# Shaping a minibinder against the loops of RidA

The site studied here, on the enamine deaminase RidA from Hyphomicrobiales, poses a problem of mixed chemistry. Its loops present glycines, exposed backbone and a few nonpolar side chains, while lysines and arginines lie close by. A binder must cover the nonpolar surface without stranding polar groups that would otherwise be satisfied by water.

The starting design was a helical minibinder of 89 residues, and each trial mutated the current lead, the best design up to that point. No binder here was made or assayed, so all structures and outcomes are predictions.

Target sequence: MTADFSSIIQRFGVGKRGSLAVVHQGTGYFACTPQAPYDGSLSAAEQTHQLLAKAEGRLAEIGSAKQGLIFCAIMLADMDDYAAMNEVWDEWVSDIAPPARACFQARLASPDMKVEMIMVAATGTV

Starting binder: SEEEYEEFMKRILEFFKYLAKKHGLSEKYIPMMKRLLKQMAKEQDKQELKQEVMDFVRYVLASDAKENGSSNEGAQEFLSEMKKLLDSN

The two are predicted to dock like this:
């Protein structure tokens, strides 16, 4: 009678305000930031390197890999950083079929953050 | 409670200092951990704190390996010990 979503949604790192990642029906969802503490003196390229290294770890935790990426939304604090971010991104995806992607400007949660990404990935737990 | 959370953060900092000294990490990472903990102080969320601390430790060990050629075995020991502290609280 009452739906029990705990049996169909796997959650990783459940905190007070959100989960670090969730998996539902073989698909994982998470957001990723540069390495905290955020350092506004780092370039967008350096922050993107940090973010993608963390993303690889998060992907592995949910039973995925960068080859399993389905979709990535990329948010930049300043669109002037588009080329610098893409230089890092293009190298990172150079050995895979890249995911669907959107990139747009957004005011991020910290003034020291230049990039954040939302990732959707296929998982090995279908 | 807020008091338990603050005590947990103090234990994290002291244990990180201990491990950093034991494994010969640059002292530059101590202020970075302090800033992380200050950033996390408002959140009052132990699970989020644990994950941010582990992410930071992985970052520090990777940065140190690039700069100093640190062994993979020492890095794995550091990670394991930090995880034990975090999981015990």

## The connecting loop and its neighboring helices

Trial 1 changed binder Asp45 to Arg and Asp55 to Ser. Asp45, in the loop between helices 2 and 3, lay against target Gly15 and Lys16 and hydrogen-bonded to the Lys16 backbone. Asp55, on helix 3, touched target Lys54 and formed a salt bridge with target Arg58. The variant was predicted to bind far worse and could not be placed reliably. Removing two acids and adding a base probably suited this positive surface poorly.

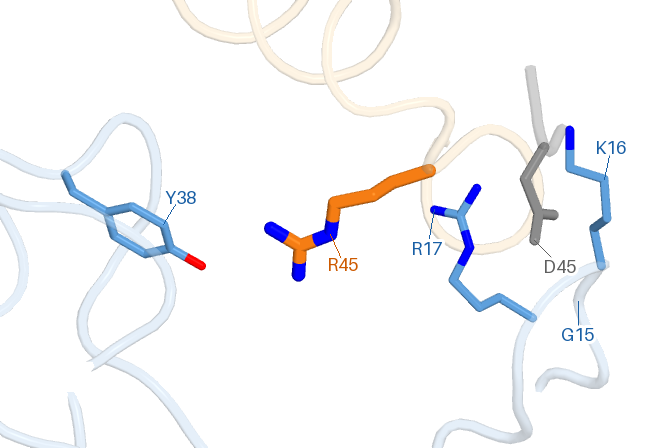
Asp45 to Arg near target Gly15, Lys16 and Arg17, with the variant laid onto the earlier pose (old side chain gray, new orange, target residues blue). The close-ups each come from a single predicted structure, whose polar contacts are dashed; the text follows the consensus of the predictions, so the two can differ.

Trial 2 combined Gln44 to His with Glu52 to Phe. Loop residue Gln44 had grazed target Lys16, and Glu52 on helix 3 had brushed target Gln35, Ala36 and Lys54. Computed binding hardly moved. Phe52 settled against target Ala36, but His44 found no lasting partner and contacts with target Val14, Lys16 and Lys54 slipped, perhaps offsetting the new packing.

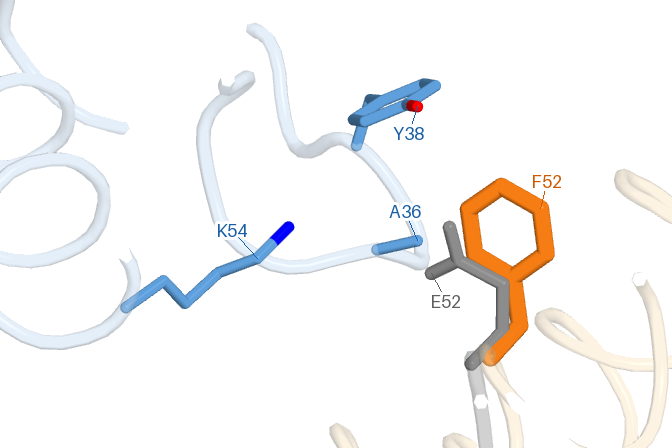
Glu52 to Phe beside target Ala36, Tyr38 and Lys54.

In trial 3, Leu36 to Ile accompanied Tyr59 to Ser. Leu36 on helix 2 had covered target Ala36 and Pro37, while Tyr59 on helix 3 rested on target Gln35 and Gln50. The pair was computed to be strongly unfavorable, and no dependable pose emerged. Either the lost aromatic surface or isoleucine's branching near the backbone could have spoiled the fit.

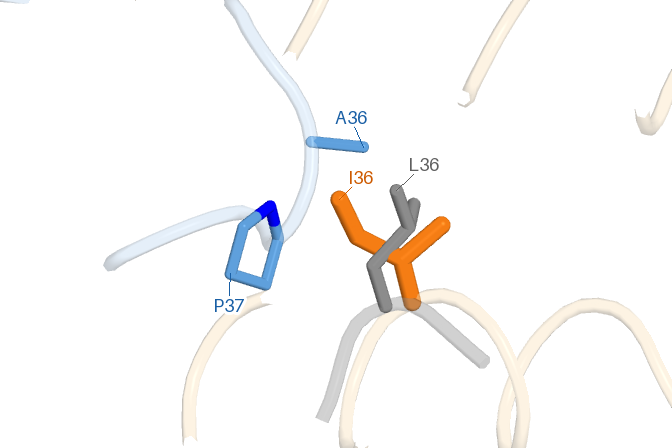
Leu36 to Ile beside target Ala36 and Pro37.

Trial 4 made two mutations on helix 3: Gln47 to Phe, where glutamine had lain along target Gly13 and Val14, and Glu52 to Asp at the lightly touching position. The result was inferior by the score, with an uncertain binding mode. A rigid ring may fit that stretch of backbone less well than a flexible amide.

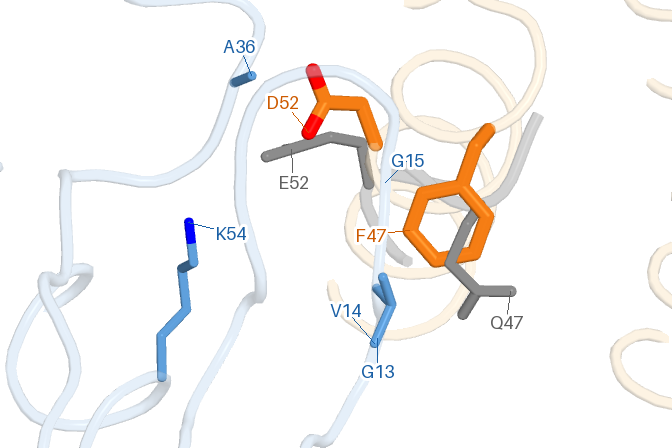
Gln47 to Phe and Glu52 to Asp, with target Gly13, Val14, Gly15, Ala36 and Lys54.

Trial 5 paired Gln39 to Met with Tyr59 to Pro. Gln39 on helix 2 had touched target Pro37, and Tyr59 had covered target Gln35 and Gln50. Computed binding went down sharply, leaving no trustworthy pose. Proline could have distorted helix 3, although serine had fared similarly, so losing the tyrosine ring may be the common cause.

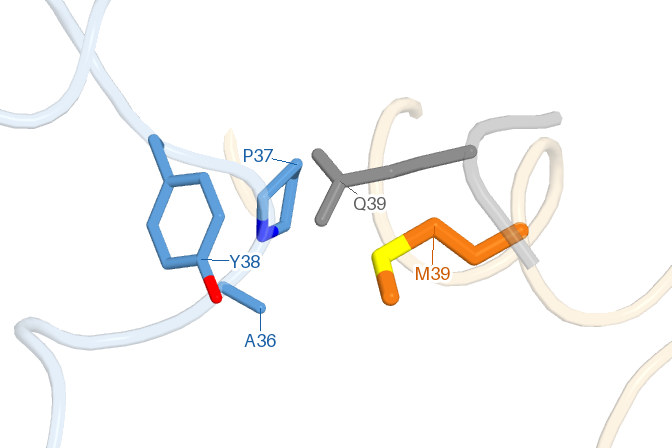
Gln39 to Met near target Ala36, Pro37 and Tyr38.

Trial 6 introduced Gln51 to Asn and Arg58 to Lys on helix 3. Gln51 had leaned on target Leu20 and Arg58, whereas the binder's own Arg58 had no consistent partner. This variant was predicted to bind far better and became the current lead. Asn51 kept the Leu20 contact and hydrogen-bonded to the backbone of target Gly13, though binder Glu43 lost its bond to the target Lys16 backbone. Lys58 made no stable contact. The shorter amide plausibly met the target loop at a better distance, but the two mutations were never separated.

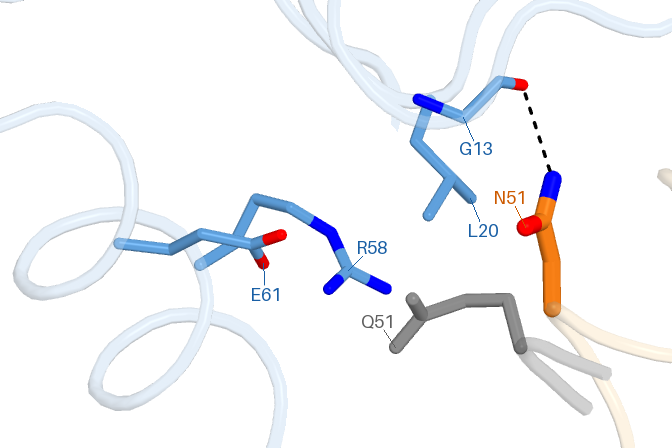
Gln51 to Asn among target Gly13, Leu20, Arg58 and Glu61.

## Helix 2 and the surface around target Pro37

Trial 7 changed Lys38 to Glu and Met40 to Phe, two helix 2 residues that had not regularly touched the target. The pair was expected to enhance affinity, and the current lead now carried it alongside Asn51 and Lys58. Phe40 packed against target Ala36 and Tyr38, binder Arg35 gained a salt bridge to target Asp112, and Gln39 rested on target Pro37. The ring probably filled unused space, while Glu38, still without a partner, may have helped through overall charge.

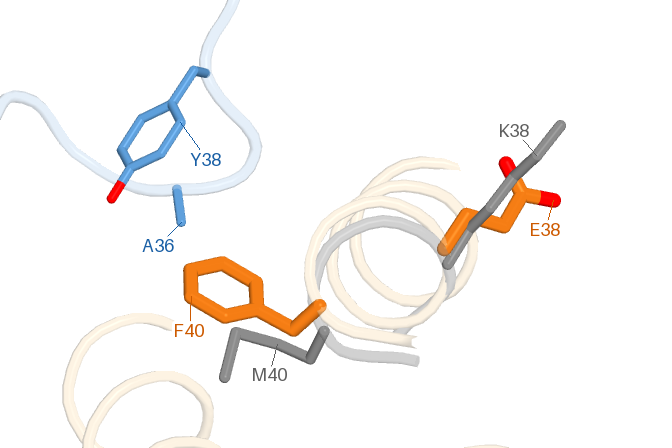
Met40 to Phe and Lys38 to Glu, with target Ala36 and Tyr38.

Trial 8 tried Met32 to Val and Arg35 to His. Both original helix 2 residues touched target Pro37, and Arg35 also paired with target Asp112. Computed binding went down. Both replacements still reached Pro37, but the salt bridge vanished. That loss, or thinner coverage by shorter side chains, might explain the decline.

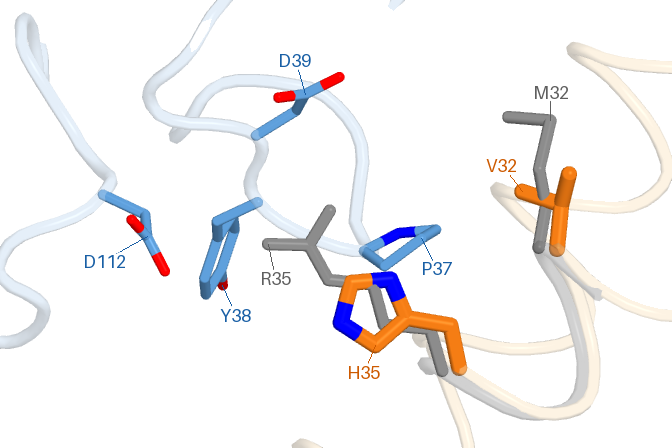
Arg35 to His and Met32 to Val around target Pro37, Tyr38, Asp39 and Asp112.

## Charged contacts around the rim

Trial 9 changed two loop residues, Glu43 to Ser and Ser70 to Ile. Glu43 had formed a salt bridge with target Arg17, and Ser70 had no regular contact. The variant was level with the current lead by the score. Ser43 made a backbone hydrogen bond with Arg17, and Ile70 stayed unengaged. Binder Glu48 took over the salt bridge, apparently compensating.

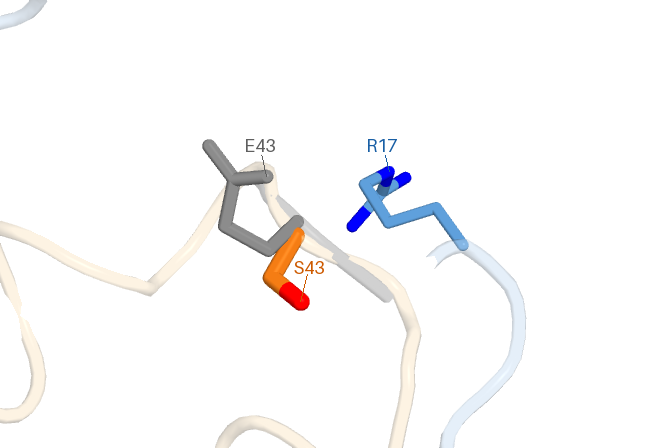
Glu43 to Ser beside target Arg17.

Trial 10 combined Asp55 to Glu with Phe56 to Met on helix 3. Asp55 had engaged target Lys54 and Arg58, and Phe56 had sat on target Pro37. A large reduction in affinity was expected. Glu55 kept the salt bridge but left Lys54, and Met56 merely skimmed target Gln35 and Ala36. Binder Gln39 also lost its packing on target Tyr38, and Lys58 lost a salt bridge to target Glu61 that the current lead had acquired. Preserving charge and hydrophobicity was seemingly insufficient without the original shapes.

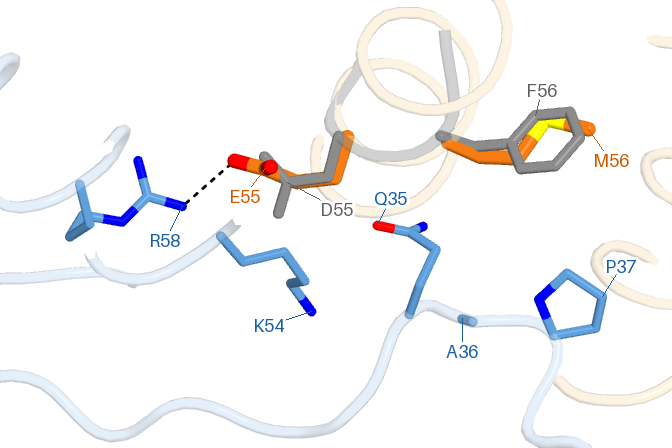
Asp55 to Glu and Phe56 to Met, with target Gln35, Ala36, Pro37, Lys54 and Arg58.

In trial 11, Arg35 to Lys joined Glu43 to Ser, replacing the partners of target Asp112 and Arg17. Predicted binding was essentially unchanged. Lys35 held target Pro37 without bridging to Asp112, and binder Glu48 again paired with Arg17. The Asp112 bridge therefore looked dispensable, and a doubtful explanation for trial 8.

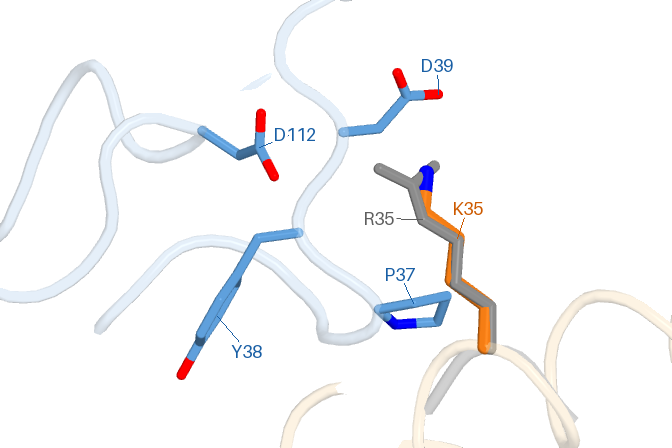
Arg35 to Lys near target Pro37, Tyr38, Asp39 and Asp112.

Trial 12 brought together Asp45 to Ser, at the contact with target Gly15 and Lys16, and Glu52 to Asp, at a position skirting target Gln35, Ala36, Tyr38 and Lys54. The combination was computed to be highly unfavorable. Ser45 touched Lys16 without the backbone hydrogen bond, and Asp52 fell out of contact. Binder Glu48 picked up that bond, but contacts with target Val14, Tyr38 and Asp112 were lost. Asp45 may set the loop's position, although Asp52 had also appeared in the inferior variant of trial 4.

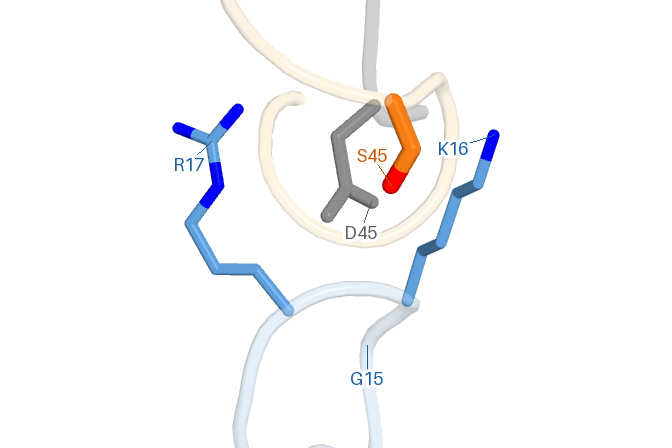
Asp45 to Ser beside target Gly15, Lys16 and Arg17.

## Binder position 35 and its surroundings

Trial 13 tested Arg35 to Phe and Gln39 to Leu. Arg35 had engaged target Pro37 and Asp112, while Gln39 lay on target Pro37 and Tyr38 and hydrogen-bonded to the Tyr38 backbone. The variant was predicted to bind worse. Phe35 retained only Pro37 and Leu39 only Tyr38, and binder Phe40 lost both its contacts. Leucine cannot make the amide's hydrogen bond, which may have helped seat helix 2.

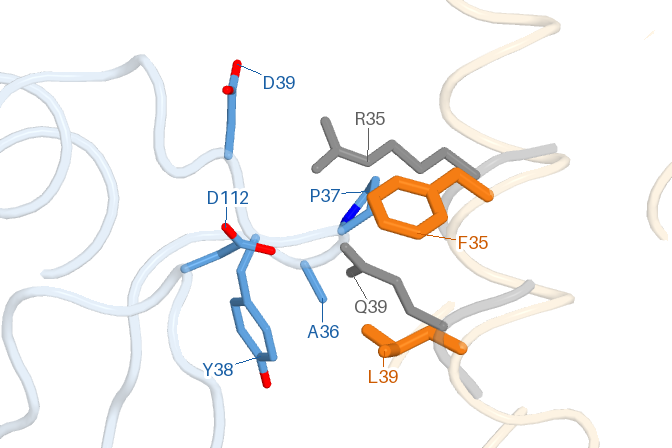
Gln39 to Leu and Arg35 to Phe, with target Ala36, Pro37, Tyr38, Asp39 and Asp112.

Trial 14 coupled Arg35 to Lys with Asp55 to Phe, replacing the salt bridge partners of target Asp112 and Arg58. Computed binding fell steeply. Lys35 stayed on target Pro37 and Phe55 on target Lys54, but neither bridge survived. Binder Asn51 switched its hydrogen bond from target Gly13 to Arg58, and Glu52 paired with Lys54. Since Lys35 had been tolerated in trial 11, losing Asp55 was the likelier cause.

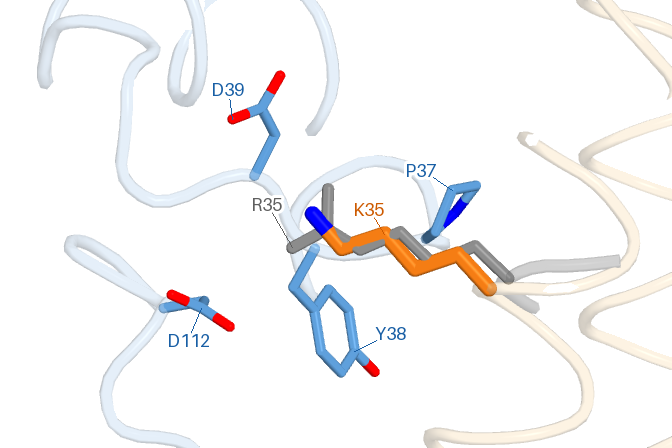
Arg35 to Lys with target Pro37, Tyr38, Asp39 and Asp112.

Trial 15 combined Arg11 to Lys, at a helix 1 position without regular contacts, and Arg35 to Lys, beside target Pro37 and Asp112. The pair was computed to be neutral. Lys11 remained unengaged, and Lys35 kept only Pro37, again suggesting that the bridge added little.

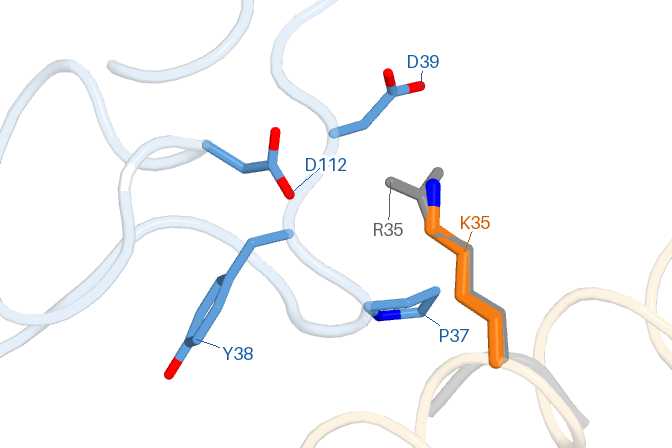
Arg35 to Lys alongside target Pro37, Tyr38, Asp39 and Asp112.

Trial 16 made Arg35 to Lys at that same site, together with Asn89 to Gln at the noncontacting C-terminus. No appreciable change in affinity was expected. Gln89 found no partner, and Lys35 again lay on target Pro37, where its long aliphatic stem probably substituted for arginine's.

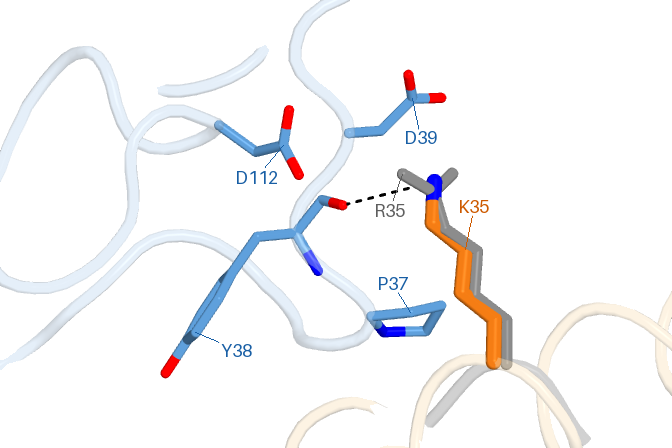
Arg35 to Lys amid target Pro37, Tyr38, Asp39 and Asp112.

## What the target asks of a binder

The best design came from trial 7 and carried Lys38 to Glu, Met40 to Phe, Gln51 to Asn and Arg58 to Lys. It was predicted to bind far better than the start, with a confidently modelled interface.

Final binder: SEEEYEEFMKRILEFFKYLAKKHGLSEKYIPMMKRLLEQFAKEQDKQELKNEVMDFVKYVLASDAKENGSSNEGAQEFLSEMKKLLDSN

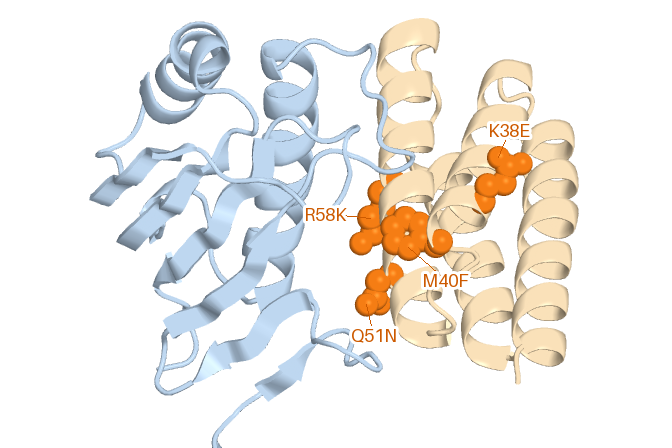
The final complex, with the target pale blue, the binder pale orange and side chains differing from the start as orange spheres.

Because mutations came in pairs, individual preferences remain inferences. The predictions favor close nonpolar coverage of target Ala36, Pro37 and Tyr38 by binder Met32, Leu36, Phe40 and Phe56, with Tyr59 against target Gln35. They also favor polar side chains that reach target backbone: Gln39 to Tyr38, Asp45 to Lys16 and Asn51 to Gly13, with Gln47 lying along the glycine-containing loop. Binder Asp55 appears to provide the key short acid facing target Lys54 and Arg58.

Position 35 accepted either long basic side chain, and position 43 tolerated serine when Glu48 could reach target Arg17. The predictions argue against replacing either aspartate at 45 or 55, removing the rings at 56 or 59, and trading the amides at 39 or 47 for hydrophobic side chains.